Designing a nanobody against ribosomal protein bL21

The target is large ribosomal subunit protein bL21: MYAIIKTGGKQIKVEEGQTVYIEKLAAEAGETVTFEDVLFVGGDNVKVGNPTVEGATVTAKVEKQGRAKKITVFRYKPKKNVHKKQGHRQPYTKVTIEKINA

The starting nanobody, numbered sequentially along its chain, is: QVQLVESGGGLVQAGDSLTLSCAASGRTDSIIDMGWFRQHPGKEREFVASIDVEKDKTYYADSVKGRFTISRDDVKNMVYLQMNSLKPEDTAVYYCAAFSLSRDGDGYEFSPYWGQGTQVTVSS

Co-folded model of the target and the binder:
Amino acid sequence: MYAIIKTGGKQIKVEEGQTVYIEKLAAEAGETVTFEDVLFVGGDNVKVGNPTVEGATVTAKVEKQGRAKKITVFRYKPKKNVHKKQGHRQPYTKVTIEKINA
Amino acid sequence: QVQLVESGGGLVQAGDSLTLSCAASGRTDSIIDMGWFRQHPGKEREFVASIDVEKDKTYYADSVKGRFTISRDDVKNMVYLQMNSLKPEDTAVYYCAAFSLSRDGDGYEFSPYWGQGTQVTVSS
């Protein structure tokens, strides 16, 4: 059984027991978080969201908060007002998927 | 971006067999799951069978286990539903479905696609 969830404006495929990195959540390590934006549940009883699957949730344990490696952001089309090039480390939350409740 | 066309429906007697076919075209490389759903008159669409494309694993609703078999031909982008031992309660419009998860920048975009449906009628 797997689910497609939306969190932090991004969609990801998750399975129970899987560890994933997602957009930063305001949660502490050891907390359980609940994702309510479930778009699809695959497996033994497929459920298709319109746009979300009513009553479906995914619970996960927060493993840690962190930041991705530093990256340099470039604009591929170089039209500039005042150009600022900064090092950026994307904040993330590492979670382990505990349960898909469908 | 994904088009699905079903065929193979019709009128049969209880105990007969039918094979439904679904041709997928368009952007089929992002499909993660394909399957069949059915809609009885006045009811909501219900799950019948599916294939997890990544794991090549099949799933069935309890009401069709042992009677229906889903299969896929990757080269032809075809999905089939072999329906054996048909019962009057199998009468429904059968829809092919494909579910895609495609890259969109640094994330993914989930999209469901549906065929137009094919009628299966099982007389007693």

None of these binders has been made or tested; all structures and binding effects are predictions.

How would you characterise the effect of Y59W/F99W on the starting nanobody's binding?

Prediction: Unfavourable; binding suffers. Binder Y59 in CDR2 rests against target loop residues G43 and D44, while F99 in CDR3 meets the target's hydrophobic F40 and V48. With two tryptophans, no reliable pose emerges, perhaps because one or both are too bulky. The starting design remains the parent, the best design so far, on which each variant is built.

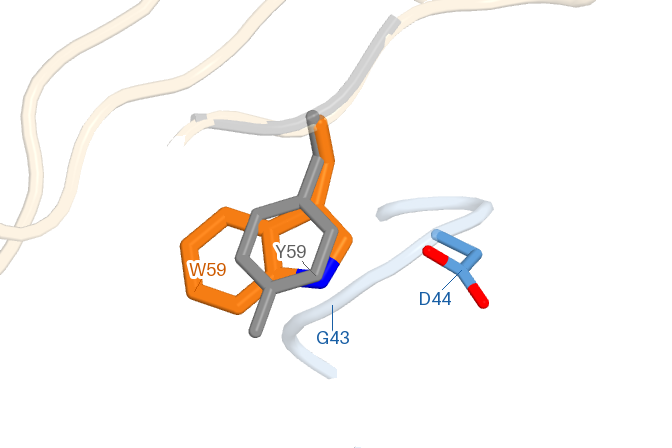
Y59W near target G43 and D44, overlaid on the parent's pose, with the old side chain gray, the new one orange and target residues blue. Here and below, any dashes link polar atoms that lie close in one sampled model; the discussion ignores those that don't recur across predictions.

What is the expected binding outcome of D33I/F110L?

Prediction: Probably diminished binding. Binder D33 in CDR1 hydrogen-bonds to target Y2, which an isoleucine side chain cannot do. In CDR3, F110 lies against target I4 and F40 and makes a backbone hydrogen bond to target Q11. Leucine offers less packing surface, so either replacement could explain the uncertain pose.

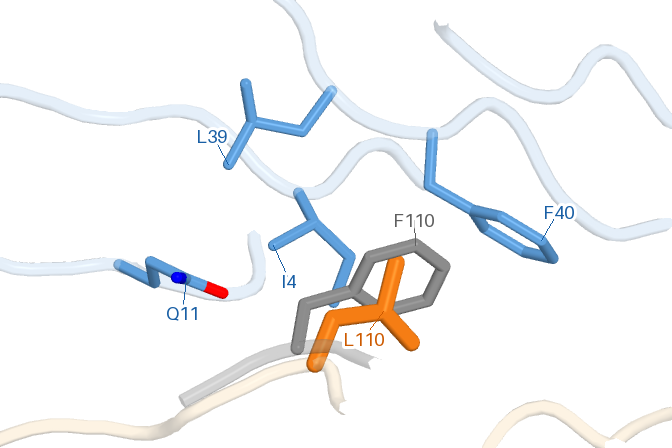
F110L beside target I4, Q11, L39 and F40.

Is the S50N variant better, worse or the same as the parent?

Prediction: Worse. Binder S50 in CDR2 only grazes target G43 and V46, yet asparagine alone leaves the nanobody without a convincing placement. Both residues are polar, which suggests that size is the difficulty.

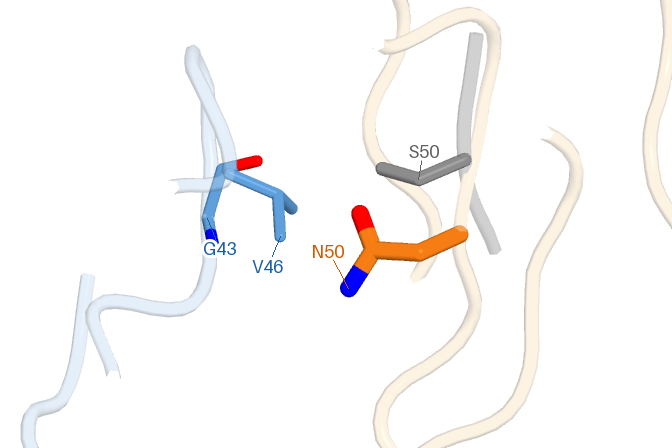
S50N beside target G43 and V46.

What effect does E54D/D106L have on binding?

Prediction: Unfavourable; binding weakens. Binder E54 in CDR2 forms a salt bridge with target K13, as does D106 in CDR3 with target K10. Aspartate shortens the first side chain and leucine removes the charge of the second. Poorer charge pairing may be why the pose is unresolved.

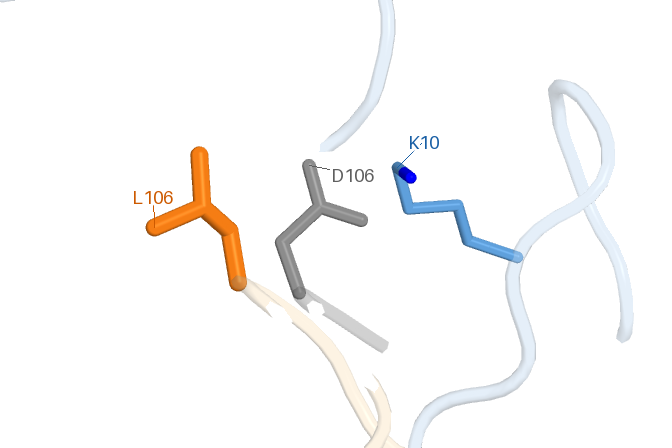
D106L beside target K10.

What should we expect from F110V/P112G?

Prediction: Probably weaker binding. In CDR3, valine removes the ring that covers target I4 and F40, while glycine replaces a proline at the edge of target V48. The variant has no dependable pose, possibly through lost packing, a floppier loop or both.

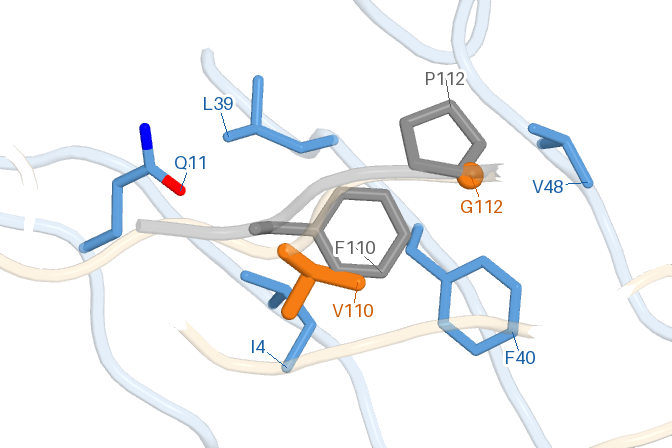
F110V/P112G overlaid on the parent's pose, with target I4, Q11, L39, F40 and V48.

Does S50K bind better than the parent, worse or about the same?

Prediction: Worse. Lysine puts a long, charged chain where the binder's serine skims target G43 and V46, and the binding mode becomes uncertain. As with asparagine, limited room is a plausible cause.

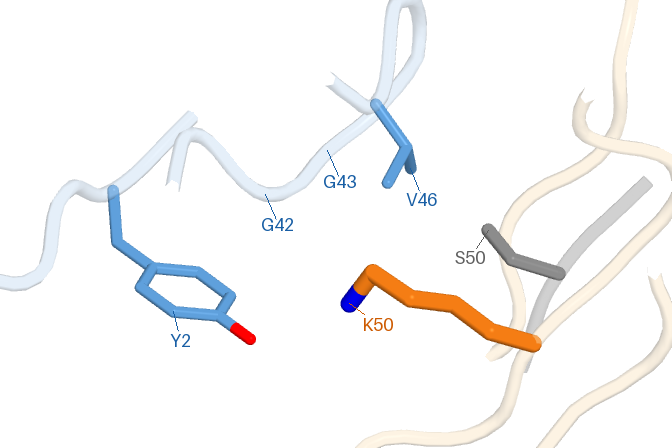
S50K among target Y2, G42, G43 and V46.

How would you describe the effect of D33E/Y108F?

Prediction: Strongly favourable; binding improves greatly. Glutamate at binder position 33 keeps the hydrogen bond to target Y2 and, being one methylene longer, also reaches the backbone of target G43. Position 108 in CDR3 only brushes target Q11 with either ring. The added hydrogen bond is the likelier explanation, although this variant does not separate the replacements. Both are carried into the new parent.

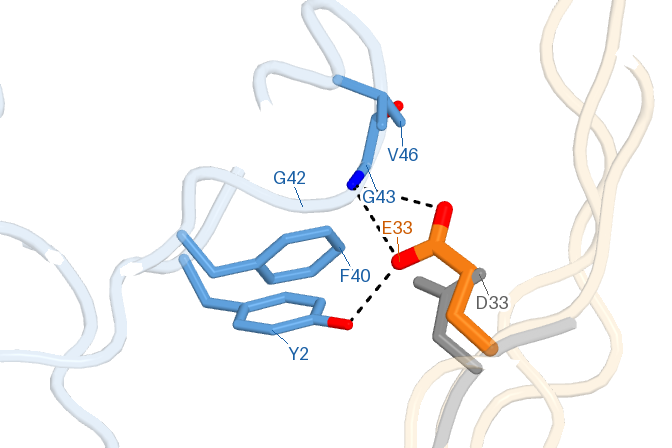
D33E among target Y2, F40, G42, G43 and V46.

What is the likely outcome of S50D/Y59F?

Prediction: Probably much diminished binding. Aspartate adds bulk and negative charge near target G43 and V46, while phenylalanine takes the hydroxyl off the binder ring lying along target G43 and D44. No clear pose is found, and either CDR2 replacement could be responsible.

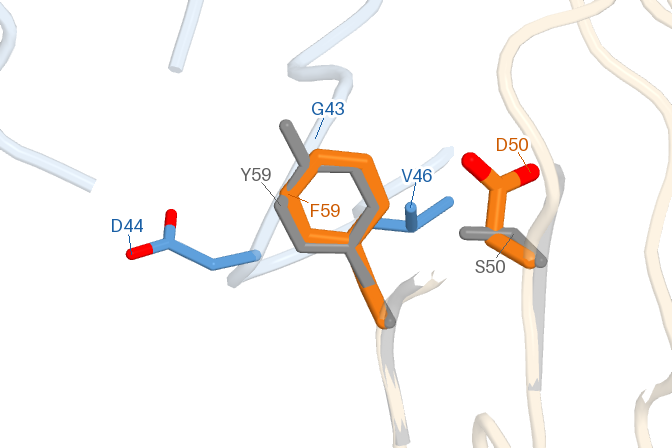
S50D/Y59F overlaid on the parent's pose, with target G43, D44 and V46.

Is E33L better, worse or no different for binding?

Prediction: Far worse. Leucine loses the hydrogen bonds to target Y2 and the G43 backbone, leaving only faint contact with target Y2, F40 and V46. This single replacement suggests that binder position 33 needs a hydrogen-bond acceptor, despite its hydrophobic neighbours.

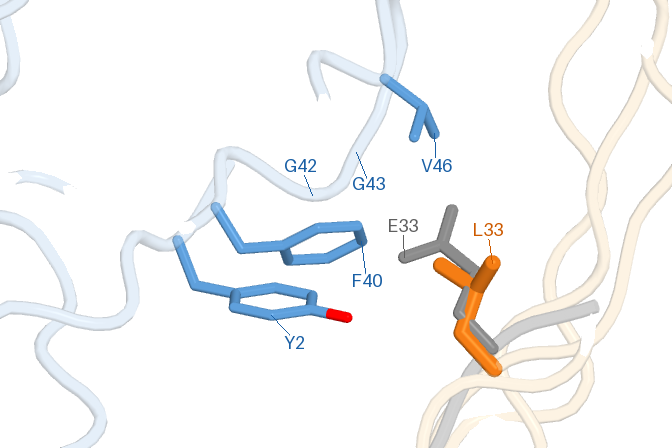
E33L among target Y2, F40, G42, G43 and V46.

How does E54Y/F110V affect binding?

Prediction: Very unfavourably. Tyrosine cannot reproduce binder E54's salt bridge with target K13, and valine is probably too short to span target I4 and F40 as phenylalanine does. The variant cannot be placed with confidence.

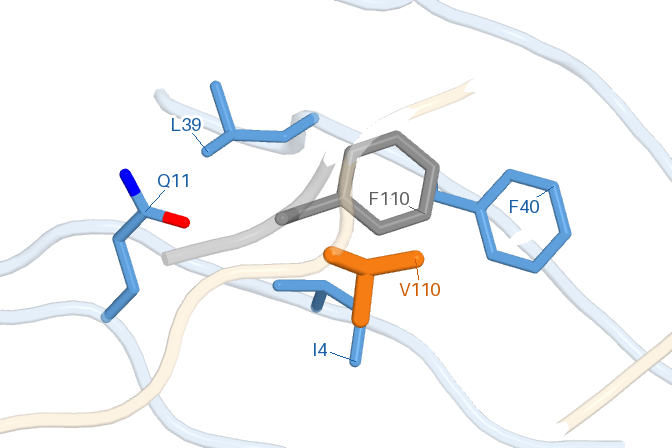
F110V overlaid on the parent's pose, with target I4, Q11, L39 and F40.

What binding outcome would you expect for S50I/L101F?

Prediction: Probably much weaker binding. The nanobody shifts on the target. In CDR3, L101 rests on target I4, but F101 lands on target Y21, I22 and Y92, while binder I50 finds no stable partner. Binder E33 loses its bond to target G43, framework F37 leaves target V46, and binder E54 parts from target K13. Crowding at position 50 would fit the earlier variants, but the two replacements are not separated here.

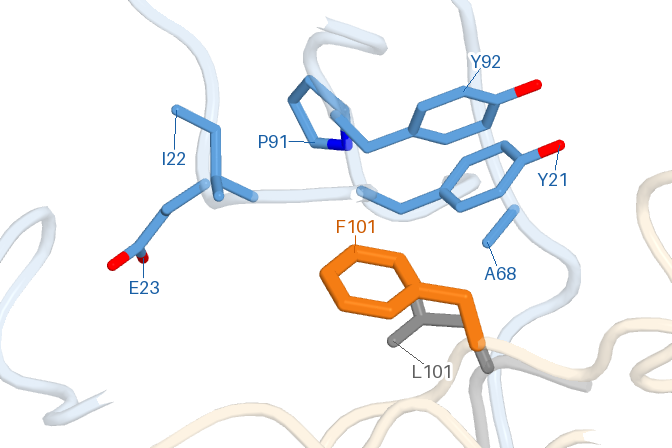
L101F with the parent overlaid on the variant's pose, near target Y21, I22, E23 and Y92.

Compared with the parent, is I32L/F99Y better, worse or the same?

Prediction: Much worse. Binder I32 in CDR1 leans on target Y2, and leucine branches differently. Tyrosine at 99 brings a hydroxyl toward target F40 and V48, where burying a polar group may be costly. Both replacements look conservative, yet together they leave the pose in doubt.

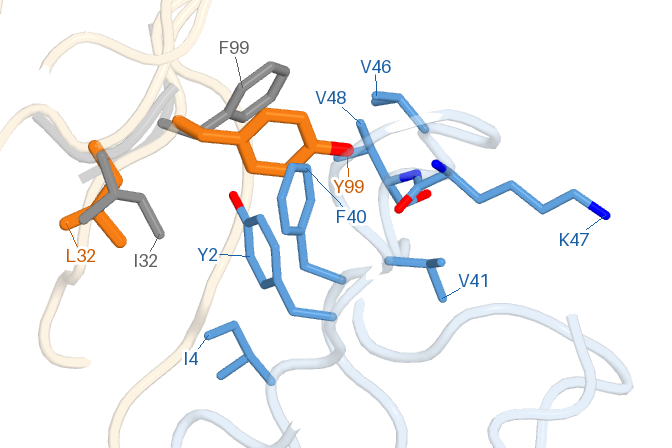
I32L/F99Y overlaid on the parent's pose, with target residues including Y2, F40, V46 and V48.

How would you characterise the effect of S50W?

Prediction: Strongly unfavourable; binding suffers badly. The largest side chain replaces the binder's serine next to target G43 and V46, and no credible pose results. Polar, charged and aromatic replacements have now each fared poorly alone, strengthening the inference that space is tight.

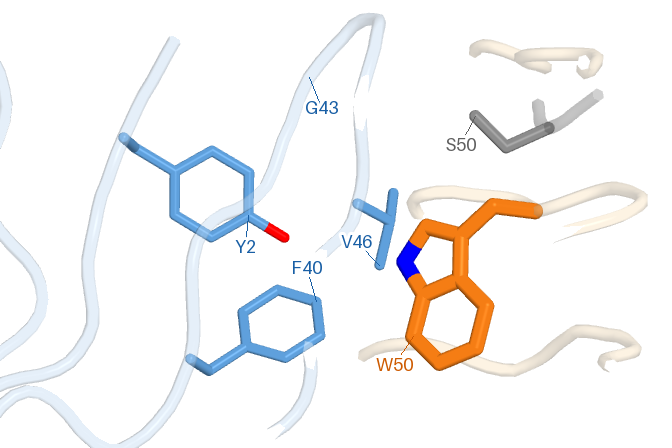
S50W among target Y2, F40, G43 and V46.

What is the expected result of D52E/F99Y?

Prediction: Probably greatly reduced binding. Binder D52 in CDR2 has only slight contact with target Y2, and glutamate lengthens it. F99Y again adds a hydroxyl beside the target's hydrophobic patch, and again the pose is unreliable. That makes the tyrosine a suspect, though neither pairing isolates it.

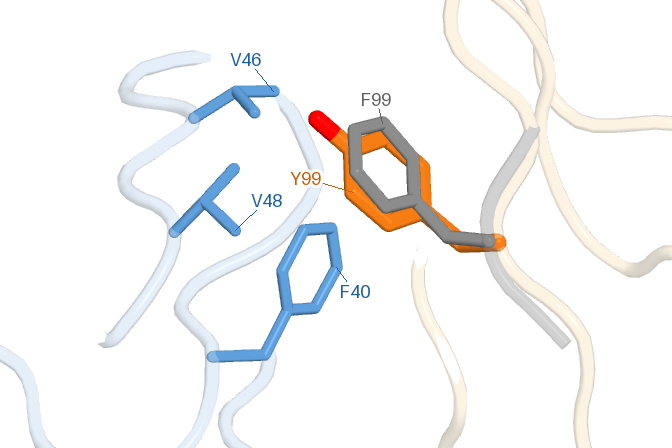
F99Y overlaid on the parent's pose, with target F40, V46 and V48.

Does G107P/E109D make binding better, worse or no different?

Prediction: Far worse. Both CDR3 residues merely skim target Q11, so their contacts do not explain the loss of a defined pose. Proline may forbid a backbone shape that glycine allows, disturbing the loop that presents binder F110.

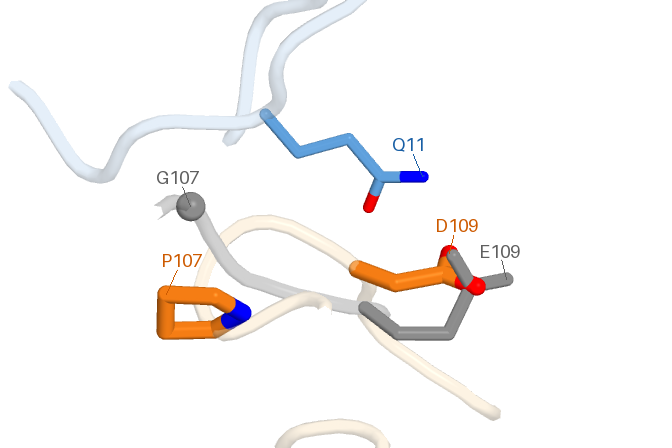
G107P/E109D overlaid on the parent's pose, with target Q11.

What effect does E109V have on binding?

Prediction: Favourable; binding improves. Valine, like glutamate, makes only glancing contact with target Q11, but elsewhere binder E33 gains packing against target G42. The local contacts do not explain the benefit; a β-branched residue might steady CDR3 and subtly adjust how the nanobody sits. This variant becomes the parent.

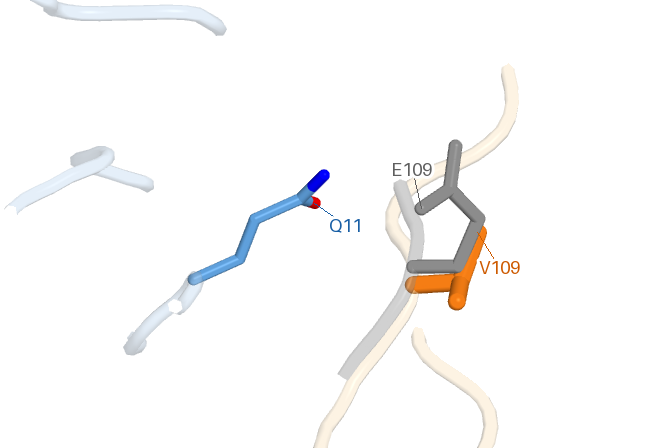
E109V beside target Q11.

What should we expect from L101F/F108Y?

Prediction: Probably improved binding. In the current parent, binder L101 contacts target I4 and K13. Phenylalanine keeps these and extends over target Q11 and I12, laying a broad face along the strand. Position 108 returns to tyrosine and still only brushes target Q11, so the wider packing is the likelier cause, though it is not isolated. The contrast with S50I/L101F shows how a replacement's partner and parent can colour its result. Both replacements are carried forward.

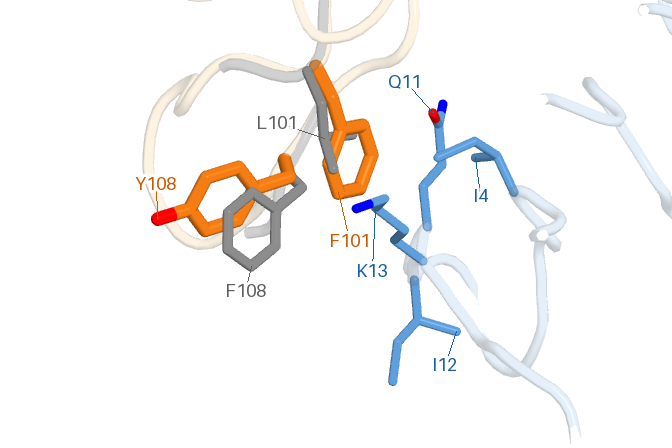
L101F/F108Y beside target I4, Q11, I12 and K13.

Is the F99L variant better, worse or the same as this parent?

Prediction: Much worse. Binder F99 spans target F40, V46 and V48, whereas leucine meets target Y2 and F40 and gives up the valines. CDR1 is affected too: I32 no longer rests on target Y2, and E33 loses its packing with target G42 and its bond to the G43 backbone. New contact between binder F110 and target Q11 does not compensate. Hydrophobicity alone seems insufficient here, and the ring may help seat the wider interface.

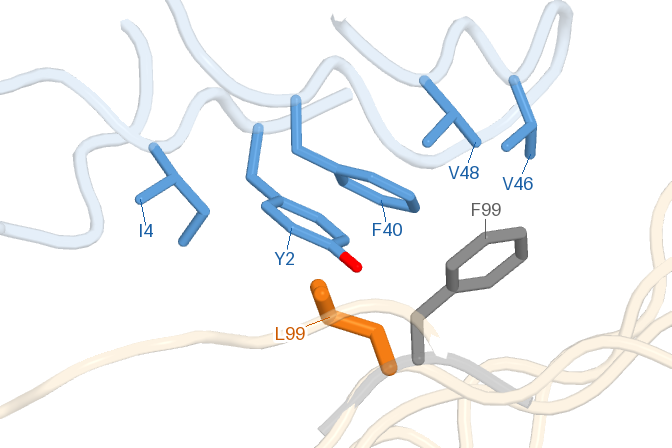
F99L among target Y2, I4, F40, V46 and V48.

How would you describe the effect of Y59V/F110K?

Prediction: Strongly unfavourable; binding falls sharply. Valine removes the binder ring next to target G43 and D44, while lysine brings a charge to hydrophobic target I4 and F40. Either could account for the lack of a settled pose, and neither is kept.

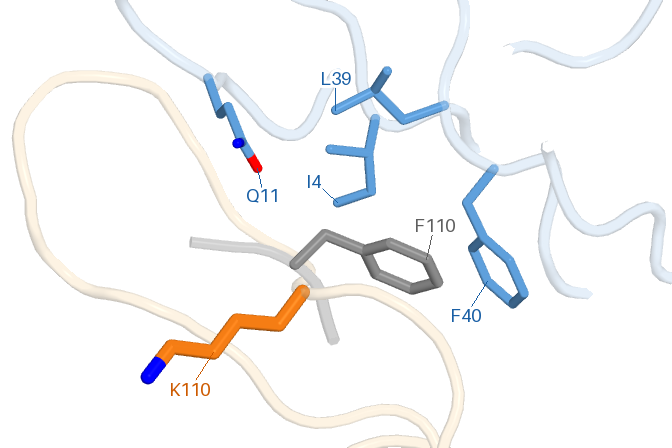
F110K overlaid on the parent's pose, with target I4, Q11, L39 and F40.

The best design overall carries D33E/L101F/E109V and is predicted to bind far better than the start, with a confidently modelled interface: QVQLVESGGGLVQAGDSLTLSCAASGRTDSIIEMGWFRQHPGKEREFVASIDVEKDKTYYADSVKGRFTISRDDVKNMVYLQMNSLKPEDTAVYYCAAFSFSRDGDGYVFSPYWGQGTQVTVSS

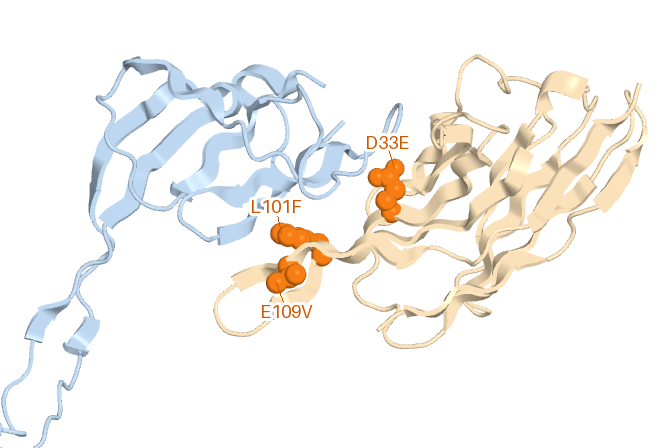
The final complex, with the target pale blue, the binder pale orange and the side chains changed by D33E/L101F/E109V as orange spheres.

What, then, does this target want from a binder? The predictions favour phenylalanines in CDR3: F99 over target F40, V46 and V48, F110 over target I4 and F40, and F101 along target I4 and Q11 to K13. The evidence is most direct at position 99, where leucine alone is very costly. Around them, framework F37 and F47 cover the target loop at N45, V46 and V48, binder I32 meets target Y2, and binder Y59 lies against target G43 and D44.

Among polar contacts, the predictions favour glutamate at binder position 33, long enough to hydrogen-bond to both target Y2 and the G43 backbone. They also favour a small serine at 50, which bonds to the same backbone in the final model. Acidic E54 and basic K55 on the binder complement target K13 and E15, although their separate contributions are not established. At the edge of the interface, valine is preferred to glutamate at binder position 109.

The predictions argue against enlarging binder S50 or putting leucine in place of E33 or F99. Paired replacements also suggest, less firmly, avoiding a smaller or charged residue at 110, a larger or hydroxyl-bearing ring at 99, disrupted salt bridges, and changes to G107 and P112, which may shape CDR3.